# Reading a nanobody interface, substitution by substitution

The target is a DNA-binding protein from Rhodococcus, or possibly one domain of it. Its site spans helices, strands and loops, mixing charged side chains with hydrophobic ones.

Target sequence: MDSDGPLPVAECRRLLRSVPTGRLVYTEDALPAVRPVTFAALDGDLVIPTGNNPWFDRFDRGVLAFEAGTIDPATRSGWSVLAMGRSRVLSDTDGLIGFADPARVPWRSSRDDRYLVIGIEQISGHRTTLLRPAGDLR

Starting nanobody: QVQLVETGGGLVQPGGSLRLSCTASGFNFPGRRATWYRQAPGKQRELVAVISRSDDITNYTDSVRGRFTISRDNTKNMVYLQMNSLKPEDTAVYYCNVSFLDSWGQGTQVTVSS

The two are predicted to dock like this:
Amino acid sequence: MDSDGPLPVAECRRLLRSVPTGRLVYTEDALPAVRPVTFAALDGDLVIPTGNNPWFDRFDRGVLAFEAGTIDPATRSGWSVLAMGRSRVLSDTDGLIGFADPARVPWRSSRDDRYLVIGIEQISGHRTTLLRPAGDLR
Amino acid sequence: QVQLVETGGGLVQPGGSLRLSCTASGFNFPGRRATWYRQAPGKQRELVAVISRSDDITNYTDSVRGRFTISRDNTKNMVYLQMNSLKPEDTAVYYCNVSFLDSWGQGTQVTVSS
Repeated sequence: MDSDGPLPVAECRRLLRSVPTGRLVYTEDALPAVRPVTFAALDGDLVIPTGNNPWFDRFDRGVLAFEAGTIDPATRSGWSVLAMGRSRVLSDTDGLIGFADPARVPWRSSRDDRYLVIGIEQISGHRTTLLRPAGDLR
Repeated sequence: QVQLVETGGGLVQPGGSLRLSCTASGFNFPGRRATWYRQAPGKQRELVAVISRSDDITNYTDSVRGRFTISRDNTKNMVYLQMNSLKPEDTAVYYCNVSFLDSWGQGTQVTVSS
């Protein structure tokens, strides 16, 4: 039932700060692909710990999309925010991630750890209530 | 394509004040977290201060807390560093940066000497 247009950018940014996980949205072999990740929204940046997995190096100096959202199964209502922008894989040698907002980094930060960072260039979102099955017997 | 310009440095006596300014072009500066760094001769660059996009979250390295104030004017695409009670150990080239940009301006020299 969400047909009124996009959520304001400020609300999209607030919602991104309210959840600890989301999904990378990318292209693999000319097909869409999705990967769940832990993240933190640090203002205009999405910061994703890589666990030093070299698989993430594929996104260095590229363009990447990201989605976060929740649907409450009891009410069938929720929200979704889509963000996209340029991505980099980098080590936080200066300690900026923990320095910038210590309260919002939910994981331990180390200078040797590598992070996937998406600088948000476009952001949109919506709230919705999904249809209920007719005659819900369970 | 991104160009960062720092201004406002100079020579000042201990206890004095300076206000540094940073502008950026070719980048959406108001949408990003901004940071001041400094580099003293023979030392590695270090974090000084950070300010969030909306200026509601700031942090400072311990050696400047209470003396330096970071601020921004998003309508002018400007970030500032007000430096009060300057000490000789604050002598450095000061750089601004945004988010995780890996290019740098030339910086602005701050020299504090008696």

Residues are numbered sequentially along each chain, not by an antibody scheme. All structures and binding outcomes here are computed predictions, and none has been measured. Each step modifies the baseline, the best design so far, and is compared with it.

## CDR3 and its partners in the other loops

What happens when S52->N in CDR2 joins S99->I and L101->G in CDR3? The design ranks worse. Binder S52 only grazes target D43 and binder L101 has no steady partner, but S99 hydrogen-bonds to target D45, which isoleucine's side chain cannot do. The variant has no reliable pose, and no single substitution can be blamed.

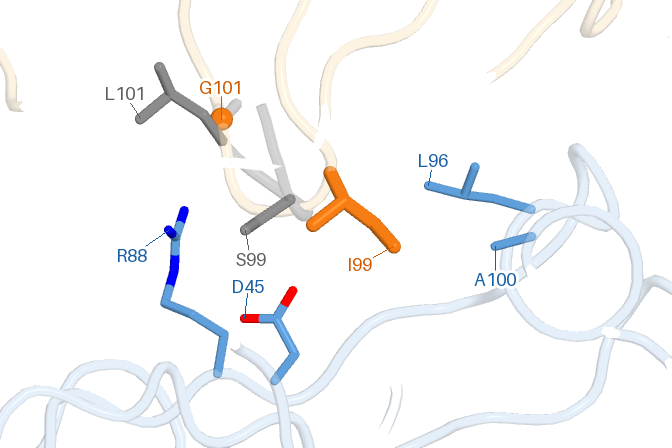
S99->I and L101->G near target D45, R88 and L96, with old side chains gray, new ones orange and target residues blue. Here and below, any dashes link polar atoms that lie close in one sampled model; the text follows the consensus of the predictions, so the two can differ.

How does S99->N fare alone? It is expected to reduce affinity, and the binder's placement becomes uncertain. Asparagine can donate hydrogen bonds, but it is longer than serine, so the link to target D45 may depend on size as well as polarity.

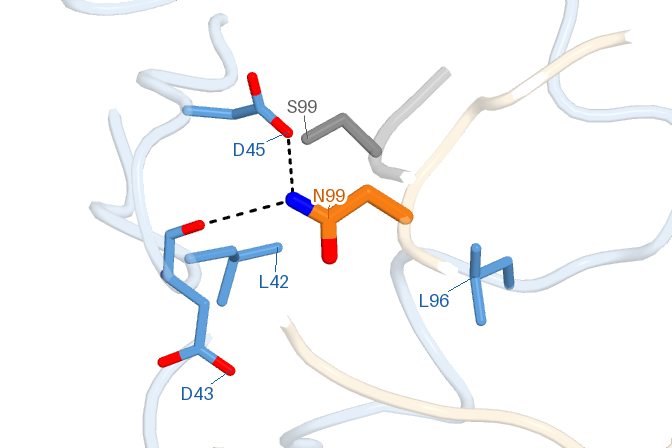
S99->N with target D43, D45 and L96.

What about R33->N in CDR1, with S99->G and D102->Y in CDR3? Together they rank worse, with no dependable pose. The binder gives up the arginine lying against target D43 and A100 and the hydroxyl bonded to target D45, while D102 only brushes target R88. Either of the first two losses could matter.

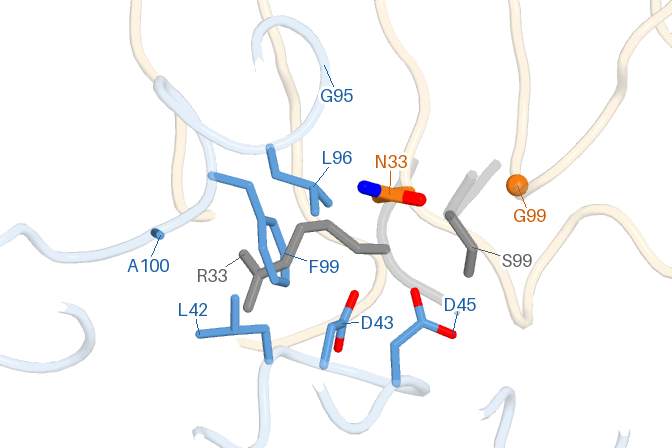
R33->N and S99->G with target D43, D45 and A100.

## CDR1 and CDR2 around the acidic loop

Does I57->D in CDR2 change the picture? The ranking stays about the same, so the baseline stands. The isoleucine just skims target R17, A100 and D101, and the aspartate finds no steady partner, so little appears to be exchanged.

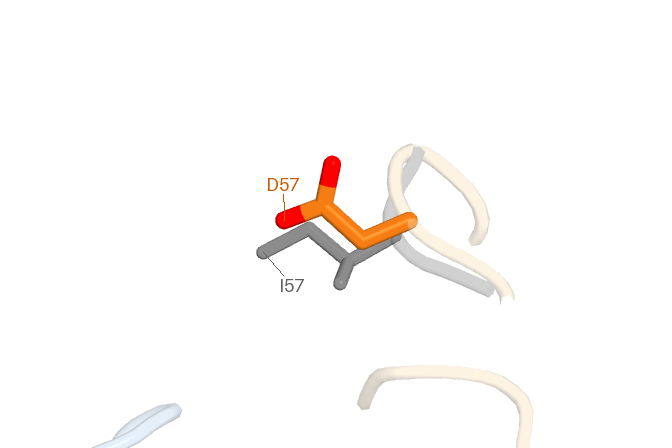
I57->D, with the old binder overlaid on the new pose and no target residue near enough to draw.

What does R33->A do by itself? Predicted affinity drops sharply, and no trustworthy pose remains. Alanine lacks the reach to lie against target D43 and A100, and it has no positive charge to complement this acidic loop. Either property could explain the arginine's value.

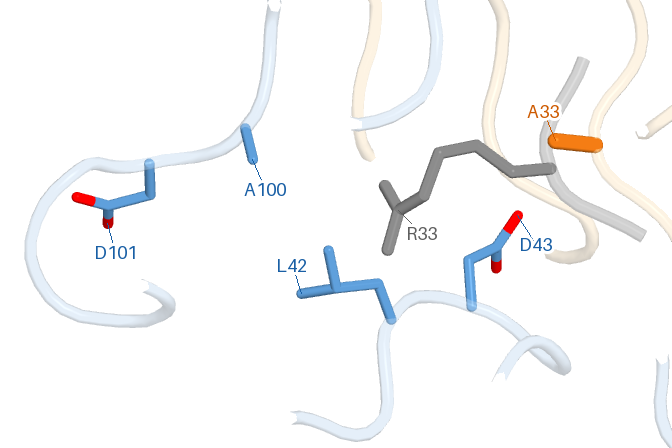
R33->A with target L42, D43 and A100.

And if R32->P and R33->Y in CDR1 come with R53->Y in CDR2? This design ranks far worse and cannot be placed with confidence. In the baseline, binder R32 hydrogen-bonds to the backbone of target G44, while R33 and R53 rest on target D43. Proline cannot donate that bond, and the loss of R33 is a plausible contributor, though the effects are entangled.

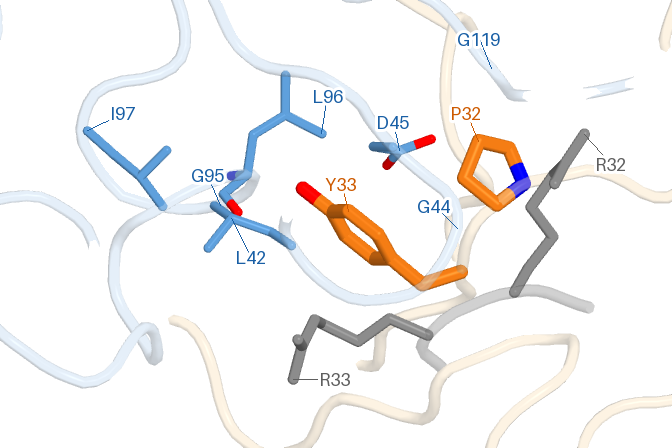
R32->P and R33->Y with target G44, D45 and L96.

Where does R53->S lead? It is expected to enhance affinity, and it becomes the baseline. The arginine sits close to target R13, positive beside positive. Serine removes that pairing, keeps the backbone hydrogen bond and packing with target D43, and adds a further hydrogen bond to it. Binder R32 also gains a salt bridge to target D45. Relief of repulsion and a better polar fit probably both help.

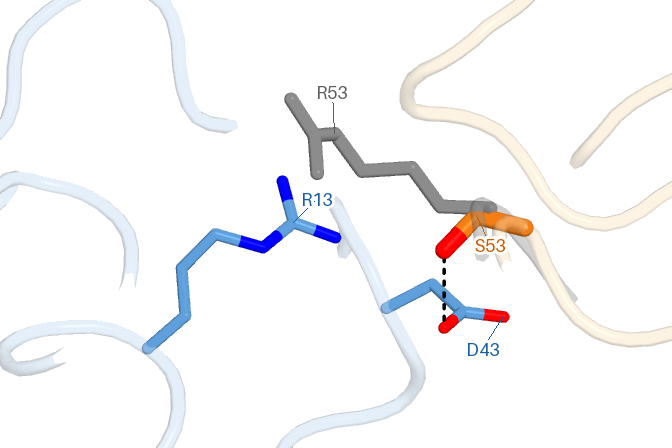
R53->S with target R13 and D43.

How about N28->T in CDR1? It ranks worse. Neither side chain holds a steady target contact, so the cause is not evident at this position. Elsewhere, binder R32 loses its links to target G44 and D45, and framework L47 leaves target G95, suggesting an indirect shift in the pose.

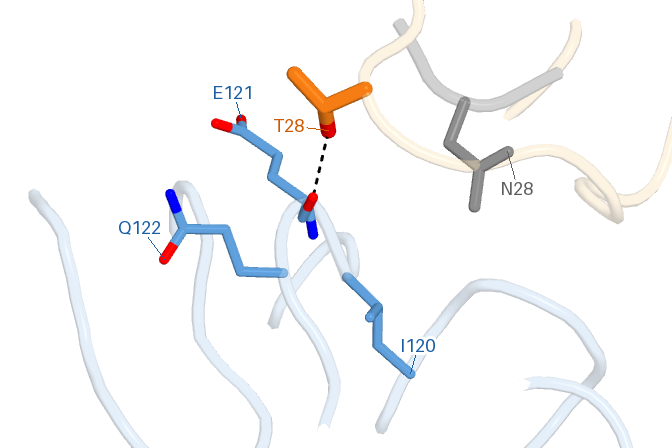
N28->T near target I120, E121 and Q122, with the old binder overlaid on the new pose.

What comes of S52->N and I57->K in CDR2, plus S99->L in CDR3? A large reduction in affinity is expected, and the pose is unresolved. Binder S52 and I57 meet the target only lightly, whereas leucine at 99 removes the hydrogen bond to target D45. That loss fits the earlier steps but is not isolated here.

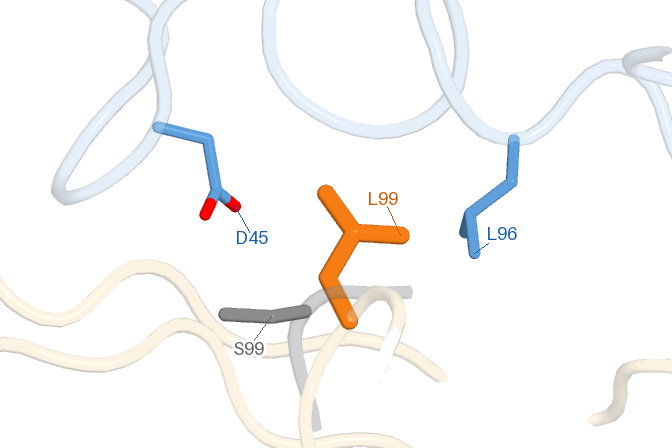
S99->L with target D45 and L96.

What if S52->N comes instead with G31->L in CDR1 and S54->E in CDR2? The trio ranks far better and is carried forward. Where glycine made only glancing contact, binder L31 packs against target R13 and bonds to it through its backbone. Binder N52 settles against target D43. Unlike the unengaged serine, E54 forms salt bridges with target R13 and R17, along with a backbone hydrogen bond to D43, despite their like charges.

CDR1 rearranges too. Binder N28 bonds to the backbone of target E121. R32 trades bonds to the target's G44 and I120 backbone for packing on G119, and R33 trades a salt bridge with target D43 for a bond to the L96 backbone. Engaging the basic helix is a likely reason for the gain, but the credit belongs to the set.

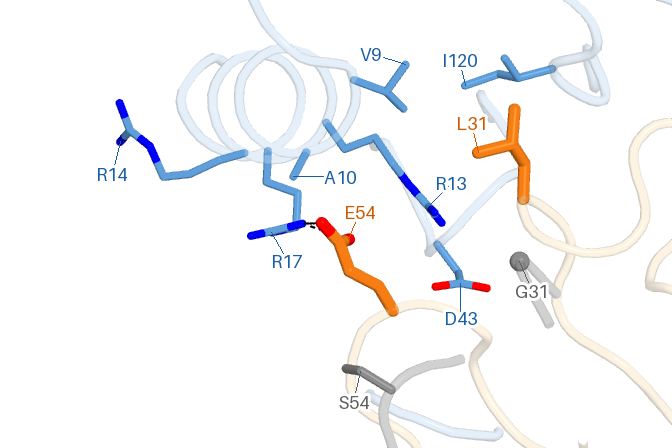
G31->L and S54->E with target R13, R17 and D43.

## The rim and the hydrophobic patch

How does N28->T behave on this baseline? It ranks far worse. The asparagine now packs against target E121 and bonds to its backbone, and the shorter, branched threonine does neither. Binder R33 and framework Y37 also lose hydrogen bonds to target L96 and D94, which new R33 packing apparently fails to offset.

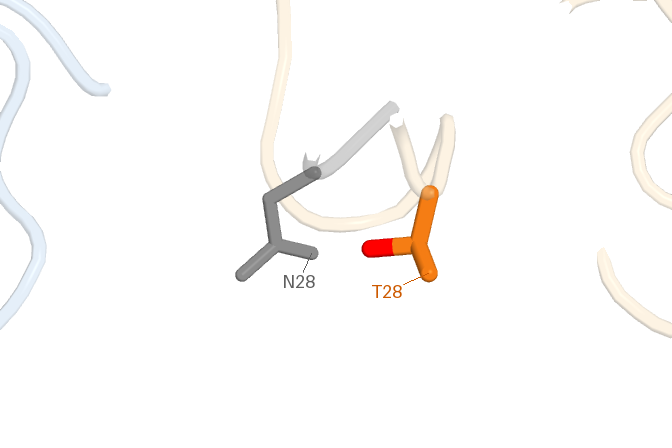
N28->T, with the old binder overlaid on the new pose and no target residue near enough to draw.

What follows from I57->S? Affinity is expected to fall substantially. Neither residue touches the target steadily, so local contacts do not explain it. The same R33 and Y37 hydrogen bonds disappear, although binder R33 gains a salt bridge to target D45. Since aspartate was tolerated on an earlier baseline, the effect may depend on context.

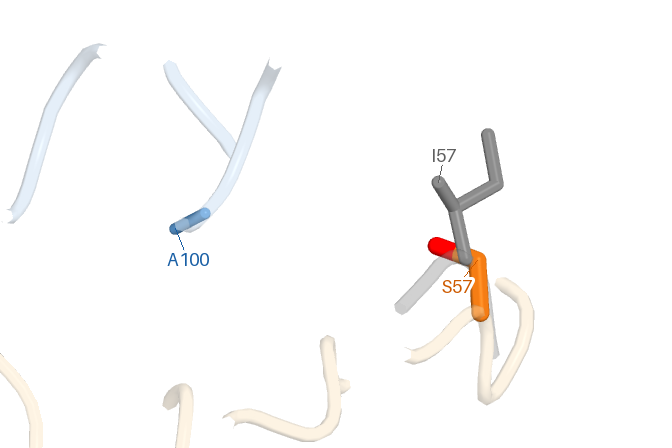
I57->S with target A100.

What results from G26->A and R32->N in CDR1 together with F100->E in CDR3? The combination ranks far worse, without a credible pose. Binder G26 is only fleetingly near target R86, but R32 pairs with target D45, and F100 nestles among target D45, L90, L96, I97 and V117. Glutamate would put a charge into that largely greasy patch, next to another acid. This is a likely cost, though not one tested alone.

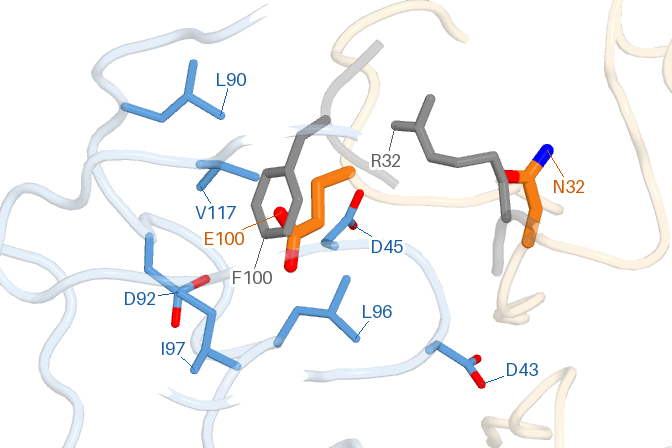
F100->E and R32->N with target D45, L90, L96 and V117.

How does L101->G fare on its own? It is expected to enhance affinity, and the baseline takes it up. Leucine hardly reaches target R86, and glycine hardly reaches target R88. The gains lie elsewhere: binder N28 adds a backbone hydrogen bond to target E121, and V50 packs against target L96. Less bulk or more flexibility may let the binder seat better.

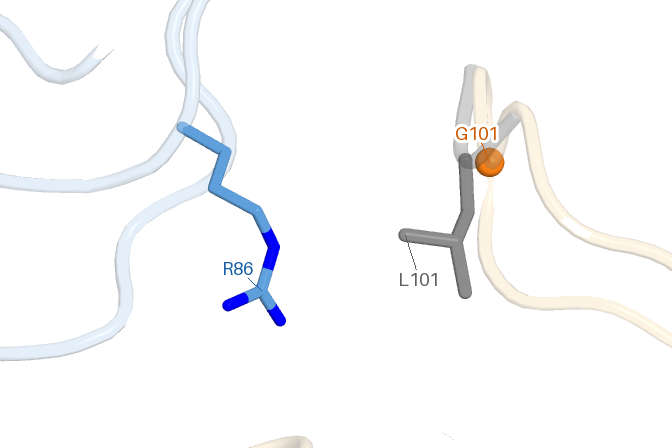
L101->G with target R86.

What about S99->P? The design ranks worse. Serine bonds to target D45 and packs against L96, while proline merely rests against D45. CDR1 also loses bonds to target R86 and E121. As with the other replacements here, the missing hydroxyl is a likely cause.

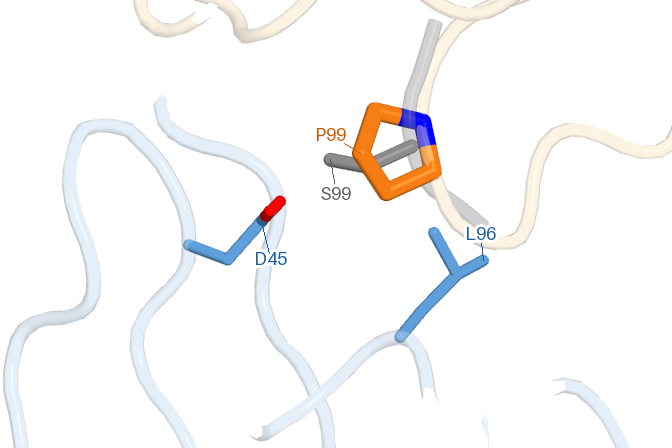
S99->P with target D45 and L96.

With glycine at binder position 101, what does N28->T do? It is expected to reduce affinity. Asparagine's hydrogen bonds and packing with target E121 dwindle to a faint touch. Binder G26 loses its bond to target R86 and R32 its salt bridge to E121, suggesting that N28 helps hold CDR1 in place.

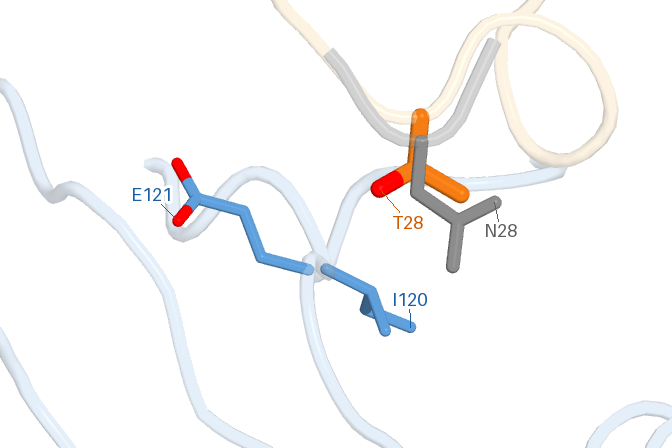
N28->T near target I120 and E121, with the old binder overlaid on the new pose.

## What this target asks of a binder

The best design carries G31->L, S52->N, R53->S, S54->E and L101->G. It ranks far better than the start, and its interface is predicted with confidence.

Its sequence: QVQLVETGGGLVQPGGSLRLSCTASGFNFPLRRATWYRQAPGKQRELVAVINSEDDITNYTDSVRGRFTISRDNTKNMVYLQMNSLKPEDTAVYYCNVSFGDSWGQGTQVTVSS

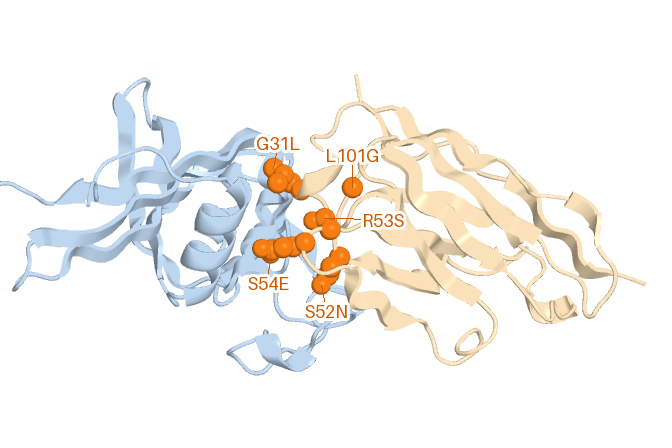
The whole final complex, with the target pale blue, the binder pale orange and side chains that differ from the start as orange spheres.

The predictions favor hydrophobic cover for the target's patch. Binder F100 meets target L90, L96, I97 and V117, while binder L47 and V50 cover target L96 and F99, though none of these was varied alone. Around the target's acidic D43, D45 and E121, they favor arginines at binder positions 32 and 33, small hydroxyls at 53 and 99, and asparagine at 28. Facing the helix bearing target R13 and R17, they favor L31 and acidic E54, supported as a set with N52. Glycine suits binder position 101.

They disfavor a positive charge beside target R13, shortening binder R33, replacing binder S99, threonine at 28 and probably a charge in place of F100. Even a lightly engaged residue such as binder I57 can matter, so a sparse set of contacts is no guarantee that a position is free to change.